# Nanobody edits against a DUF2622 domain protein

The target is a DUF2622 domain-containing protein from the Parcubacteria group.

Target sequence: MKSYTVRIELQNSVLGDYEPLHAAMESAGFRKFIISDQGIKYKLPNGEYNISGNFDRATILSLSKNAVTTTNKNAEILVTESSGRTWANLKVIK

Starting nanobody, numbered sequentially: DVQLQESGGGLVQAGGSLRLSCAASGSIDSFLVLGWWRQAPGKEREFVARIILGSHIELADSVKGRFTISIDSAENTLALQMNRLKPEDTAVYYCFAFNSRLYWGQGTQVTVSS

Folding the sequences together gives this model.
């Protein structure tokens, strides 16, 4: 089981352009949250996404590219295979 | 464009089973994500199950251990086997498919009576 953090920055975008990106990423299997060891869900910053599974980095990049295609925007995409994540000030979600 | 058509819905007693099918007009193996969502009256559509890249399965917590999602490549269908059904499973069930576009079926009604 591998965990991935994906950072997406849309090019030539306005604030509202990220709502379609979020919908596309969720449809592709990504989550906008990360779960702590105690089972608490925390919302990731805008443009940050989480996915876990037995996938390699190239596969996660391909999924991300297809999701970005639905927005009709160009994007910078970074896929990171995470050995651990820590955070401050993320909102708890239910 | 791809068209999705659900079938297999109906009325069933609590504790019973149903098998939903989703037929695709194009090759079902060409999609990156295939899945099921449902919408109960007066509620927002909610995730039920999906298959990512033909092999990675996710199920909503509320259906784990009761529902199974699978692809039948020979029949070109996506299936949802629903066991130990509860009244709260009552909803319209929608098939979805994702490649570079998102496709939805028309929905099939599942009603679980006490």
């Amino acid at each position: 089981m591998k965990s991935y953090t994906v950072r997406i920055e849309l090019q030539n975008s306005v604030l509202g352009d990220y709502e379609p990106l979020h919908a596309a990423m969720e449809s592709a299997g990504f989550r906008k949250f990360i779960i702590s060891d105690q089972g608490i869900k925390y919302k990731l910053p805008n443009g940050e996404y989480n996915i876990s599974g037995n996938f390699d980095r190239a596969t996660i990049l391909s999924l991300s590219k297809n999701a970005v295609t639905t927005t009709n925007k160009n994007a910078e995409i970074l896929v990171t295979e995470s050995s651990g994540r820590t955070w401050a000030n993320l909102k708890v979600i239910k | 464009d791809v068209q999705l058509q659900e079938s297999g819905g109906g009325l069933v007693q609590a504790g019973g089973s149903l098998r939903l099918s989703c037929a695709a007009s194009g090759s079902i193996d060409s999609f990156l994500v295939l899945g099921w969502w449902r919408q109960a009256p007066g509620k927002e559509r909610e995730f039920v199950a999906r298959i990512i890249l033909g092999s990675h399965i996710e199920l909503a917590d509320s259906v784990k251990g009761r529902f199974t999602i699978s692809i039948d490549s020979a029949e070109n269908t996506l299936a949802l086997q629903m066991n130990r059904l509860k009244p709260e499973d009552t909803a319209v069930y929608y098939c979805f498919a994702f490649n570079s576009r998102l496709y939805w079926g028309q929905g099939t009604q599942v009603t679980v009576s006490s």

All structures and binding effects described here come from computation, not measurement.

## 1. I52→V

Does I52→V in the binder's CDR2 improve recognition of the target?

Prediction: No, recognition worsens. In the starting design, I52 rests against target F55, and the variant has no reliable modelled placement. Valine is one carbon shorter and may not reach the aromatic ring as well. The starting design remains the parent, the best design so far and the base for further edits.

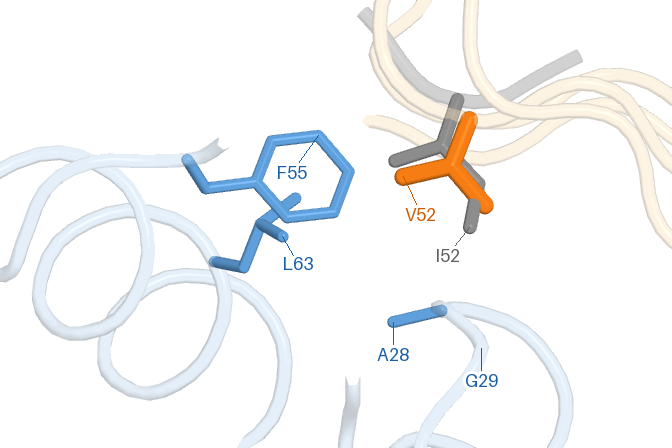
I52→V with target A28, G29, F55 and L63, showing the old side chain in gray, the new in orange and target residues in blue. In every panel, a dashed line is a polar contact in that particular model; the text follows the consensus of the predictions, so the two can differ.

## 2. V33→I, F96→L, F98→I

What happens to affinity when V33→I, F96→L and F98→I enter the binder together?

Prediction: Affinity falls. In the parent, V33 in CDR1 meets target A28. In CDR3, F96 grazes target S27, while F98 covers target A28, N66, A67 and T70. The variant cannot be placed with confidence. All three replacements are hydrophobic, so shape may matter, but no single edit can be blamed.

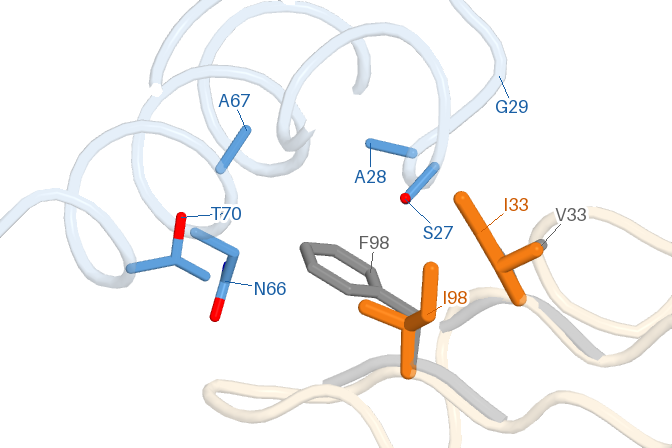
F98→I and V33→I overlaid on the parent's pose, with target S27, A28, N66, A67 and T70.

## 3. V33→A, L53→P, S100→N, L102→N

Does the variant with V33→A, L53→P, S100→N and L102→N outperform the parent at binding?

Prediction: No, it underperforms, and its pose is uncertain. Three edits alter nonpolar contacts: binder V33 with target A28, binder L53 with target F55 and T59, and binder L102 with target S27. S100 only skims the target. Lost hydrophobic surface or proline's backbone restriction could contribute.

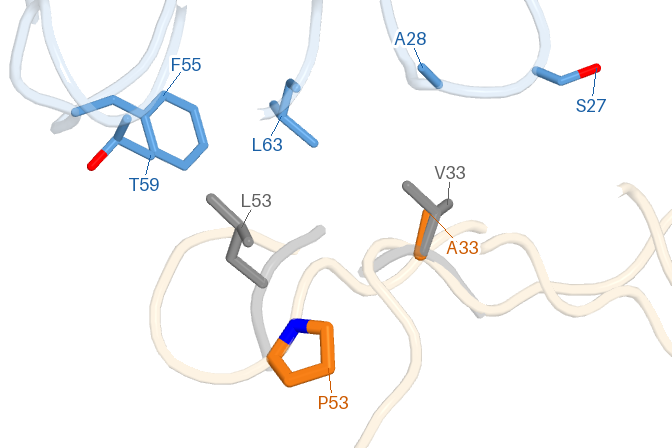
L53→P and V33→A overlaid on the parent's pose, with target A28, F55 and T59.

## 4. S100→N

In the model, does S100→N alone tighten or loosen the complex?

Prediction: Neither; it is about unchanged. Binder S100 brushes target N66, T69 and T70, whereas asparagine settles against T69 without an evident benefit. This suggests that the previous variant's loss involves its other edits. The parent stays.

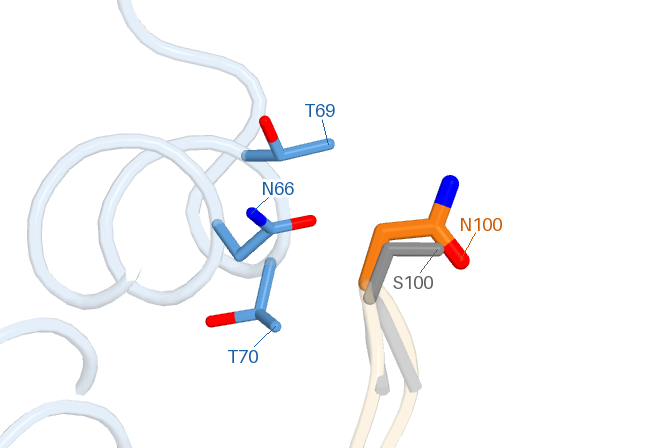
S100→N with target N66, T69 and T70.

## 5. N99→R

Does N99→R in CDR3 confer improved recognition?

Prediction: No, recognition worsens. Binder N99 makes only slight contact with target N66, yet with a long, positively charged arginine there, the model finds no dependable pose. So light a contact does not explain the loss.

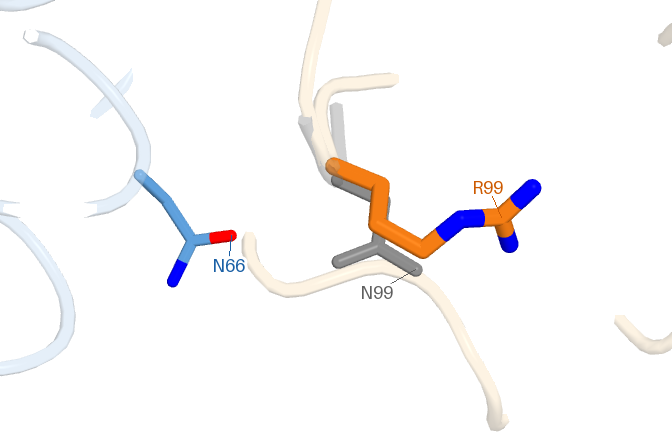
N99→R with target N66.

## 6. F98→L

What happens to affinity when F98→L is introduced?

Prediction: Affinity rises, and this variant becomes the parent. The binder's phenylalanine lies against target A28, N66, A67 and T70, while leucine only grazes A24, A28 and T70.

The gains appear elsewhere. Binder framework residue W37 meets target E26, binder R50 hydrogen-bonds to the backbone of target S27, and binder F96 closes in on that serine. Binder H56 loses its hydrogen bond to the backbone of target S52. The smaller side chain may let its neighbours seat more closely against the target's helix.

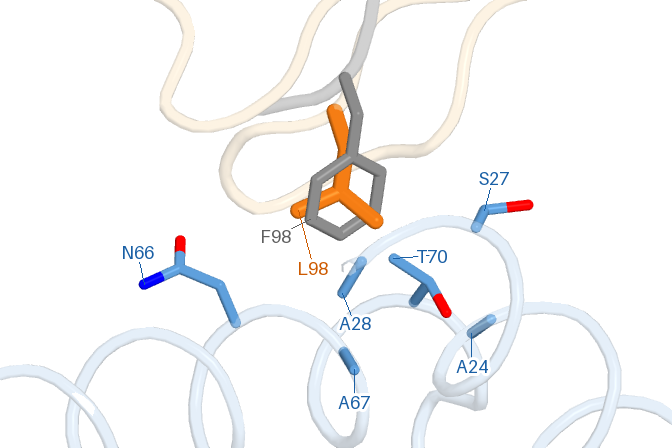
F98→L with target A24, A28, N66, A67 and T70.

## 7. L53→R, L98→M, R101→K

Does the variant with L53→R, L98→M and R101→K bind better than the parent?

Prediction: No, they perform alike. Binder R53 and M98 make firmer contact than the leucines with target T59 and A28, respectively. K101, like the arginine, just reaches target T70, which binder L102 now contacts too. Methionine, flexible and nonpolar, seems tolerated in this combination, but the parent is retained.

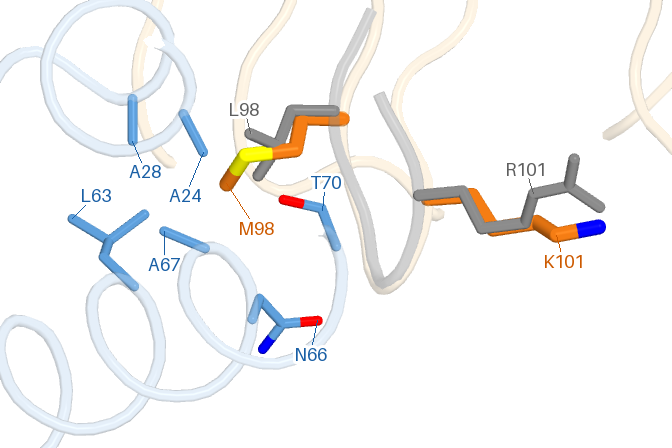
L98→M and R101→K with target A24, A28 and T70.

## 8. N99→H

Does N99→H tighten or loosen the modelled complex?

Prediction: It loosens it greatly. Binder N99 only brushes target N66 and T70, and the histidine variant has no trustworthy placement. The contacts offer no clear reason for such sensitivity.

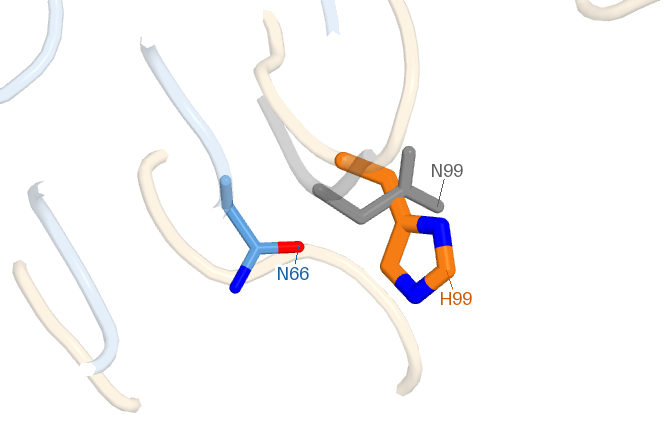
N99→H with target N66.

## 9. L98→V

Does L98→V improve recognition of the target?

Prediction: No, recognition is far worse, and the pose becomes uncertain. Binder L98 lightly contacts target A24, A28 and T70. Valine is shorter and branches next to the backbone, so it may fit poorly between the two helices. Isoleucine, present in variant 2, shares that branching.

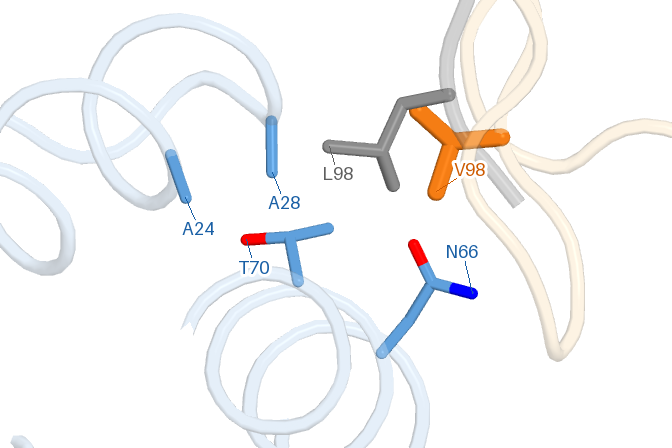
L98→V with target A24, A28, N66 and T70.

## 10. V33→H

How does affinity respond to V33→H in CDR1?

Prediction: Affinity falls sharply. Binder V33 sits against the methyl group of target A28, and no convincing complex emerges with histidine. A larger, polar ring probably suits this small nonpolar spot poorly.

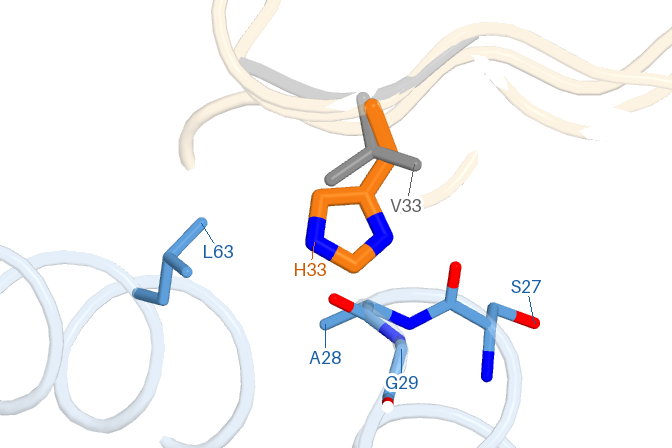
V33→H overlaid on the parent's pose, with target S27, A28, G29 and L63.

## 11. L98→K

Does the L98→K variant outperform the parent at binding?

Prediction: No, it underperforms by a wide margin and lacks a reliable pose. Binder L98 lies near target A24, A28 and T70, none of which can balance a positive charge. Since the similarly long methionine is tolerated in variant 7, burying lysine's charge is the likelier problem.

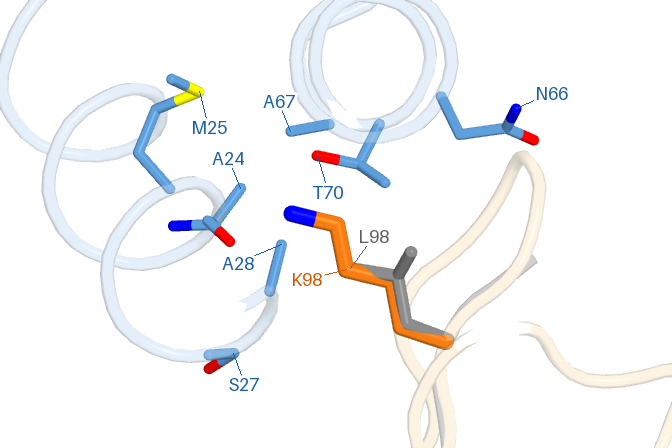
L98→K overlaid on the parent's pose, with target A24, A28, A67 and T70.

## 12. L32→M, I57→T, S100→Q, R101→G

In the model, do L32→M, I57→T, S100→Q and R101→G together tighten or loosen the complex?

Prediction: They tighten it, and all four carry forward. In CDR1, M32 keeps leucine's contacts with target L63 and N66 and adds S62. Binder position 57 has no persistent contact before or after. Q100 retains serine's backbone hydrogen bond to target N66 but loses the contact with T69.

Where R101 grazed target T70, G101 forms a backbone-to-backbone hydrogen bond with target N66, perhaps helped by glycine's flexibility. Binder W37 gains a hydrogen bond to target S27, binder L98 meets target N66, and binder L102 hydrogen-bonds through backbone to target T70. The credit belongs to the set.

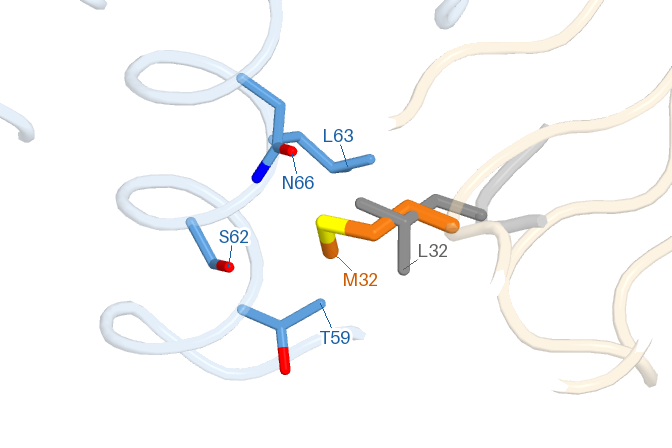
L32→M with target T59, S62, L63 and N66.

## 13. N99→Y

Does N99→Y confer improved recognition?

Prediction: Yes, recognition improves, giving a new parent. Tyrosine, like asparagine, only skims target N66, but neighbouring binder L98 gains contact with target A67. The effect may be indirect, through the shape of CDR3. The contacts do not explain why tyrosine helps where arginine and histidine hurt, though those were tried in earlier parents.

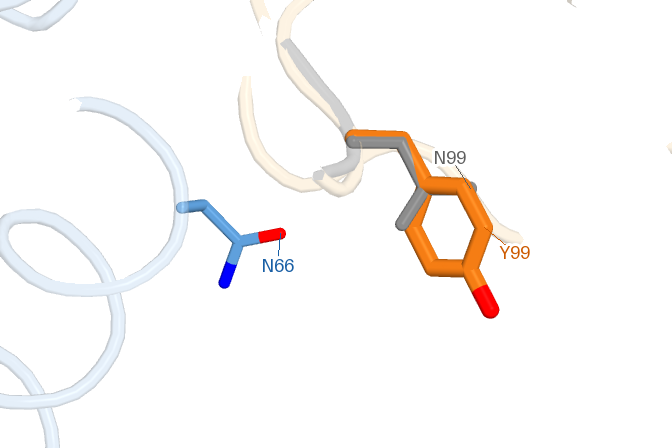
N99→Y with target N66.

## 14. L53→V, G54→R, E58→D

What happens to affinity with L53→V, G54→R and E58→D in CDR2?

Prediction: Affinity rises, and the parent takes on all three. Binder position 53 shifts its contact from target F55 to T59. Position 54 has no lasting contact as either residue, and D58 gives up glutamate's faint contact with target G29. The starting design's salt bridge between binder E58 and target R31 is already absent in the parent. These small changes leave the gain unexplained.

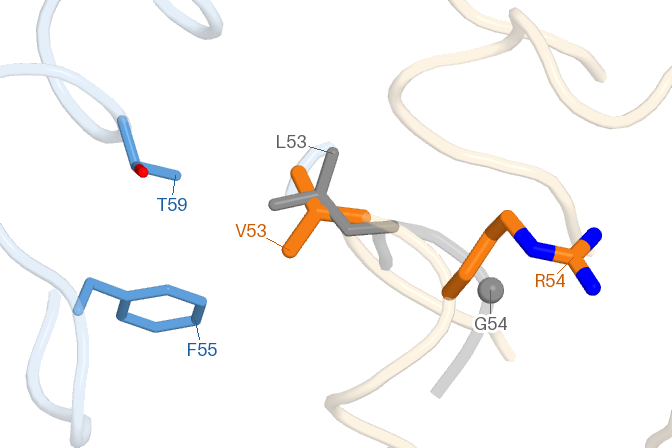
L53→V and G54→R with target F55 and T59.

## 15. Q100→S

Does the Q100→S variant bind better than the parent?

Prediction: No, it underperforms. Restoring serine preserves the backbone hydrogen bond to target N66, but binder W37 loses its hydrogen bond to target S27. Glutamine may help hold the binder in an orientation that supports this distant bond, and it is kept.

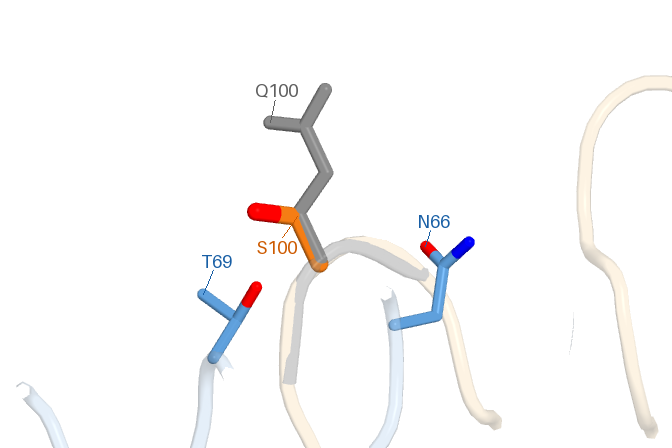
Q100→S with target N66 and T69.

## 16. V53→I, L98→P, Y99→R

Do V53→I, L98→P and Y99→R tighten or loosen the modelled complex?

Prediction: They loosen it greatly, leaving no credible pose. In the parent, V53 contacts target T59, L98 lies against target N66, and Y99 grazes that same residue. Proline could distort CDR3, and arginine at 99 is unfavorable in variant 5, but the edits' effects cannot be separated.

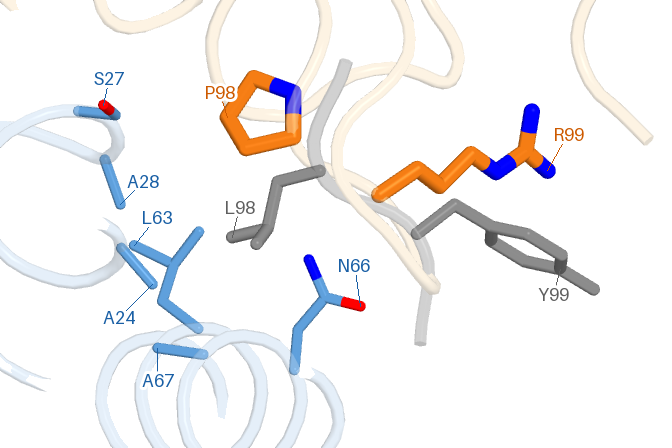
L98→P and Y99→R with target A28, N66 and A67.

## 17. L102→S

Does L102→S in CDR3 improve recognition?

Prediction: No, recognition worsens. Serine keeps the backbone hydrogen bond to target T70 and adds a second bond to it, but loses leucine's contacts with target A24 and S27. Binder W37 leaves target E26 and touches target S27 without hydrogen-bonding, while binder R50 loses target A28. The extra polar bond apparently cannot make up for the lost packing.

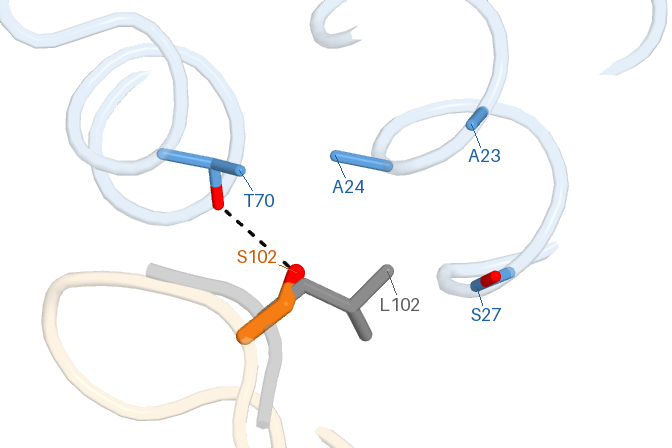
L102→S with target A24, S27 and T70.

## 18. L102→I

What happens to affinity when L102→I is introduced?

Prediction: Affinity falls sharply. Isoleucine contacts target A24 and T70, but lacks leucine's S27 contact and backbone hydrogen bond to T70. Binder W37 loses target E26 and its bond to S27, and binder R50 loses target A28. Branching beside the backbone may displace the loop, suggesting that leucine's shape matters as well as its hydrophobicity.

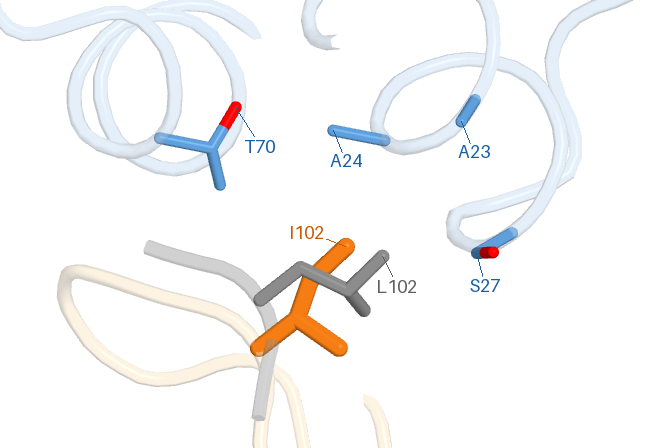
L102→I with target A24, S27 and T70.

## What this target wants

The best design is variant 14, which has a confidently modelled interface and is predicted to bind far better than the start. It carries L32→M, L53→V, G54→R, I57→T, E58→D, F98→L, N99→Y, S100→Q and R101→G.

Final sequence: DVQLQESGGGLVQAGGSLRLSCAASGSIDSFMVLGWWRQAPGKEREFVARIIVRSHTDLADSVKGRFTISIDSAENTLALQMNRLKPEDTAVYYCFALYQGLYWGQGTQVTVSS

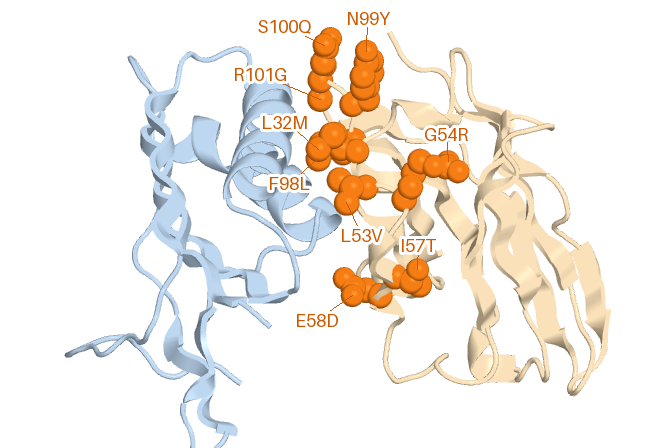
The whole final complex, with the target pale blue, the binder pale orange and side chains that differ from the start as orange spheres.

The predictions favor well-fitted nonpolar side chains against the target's two helices and the F55 loop. Binder V33 meets target A28, binder I52 meets target F55 and L63, binder L98 meets target N66, and binder L102 meets target A24 and S27. Binder M32, V53, H56 and F96 extend this surface, though their individual contributions are not isolated.

Hydrogen bonds complete the modelled interface. Binder W37 bonds to target S27, and binder R50 to the backbone of target E26 and S27, despite the nearby positive charge of target R31. CDR3 positions 100 to 102 make backbone bonds with target N66 and T70. Tyrosine at binder 99 and glutamine at 100 are also favored, probably for indirect reasons.

In the binder, the predictions argue against valine at 52, histidine at 33, valine or lysine at 98, arginine or histidine at 99, and serine or isoleucine at 102. Even similar-looking replacements need to be judged by their effect on the whole interface.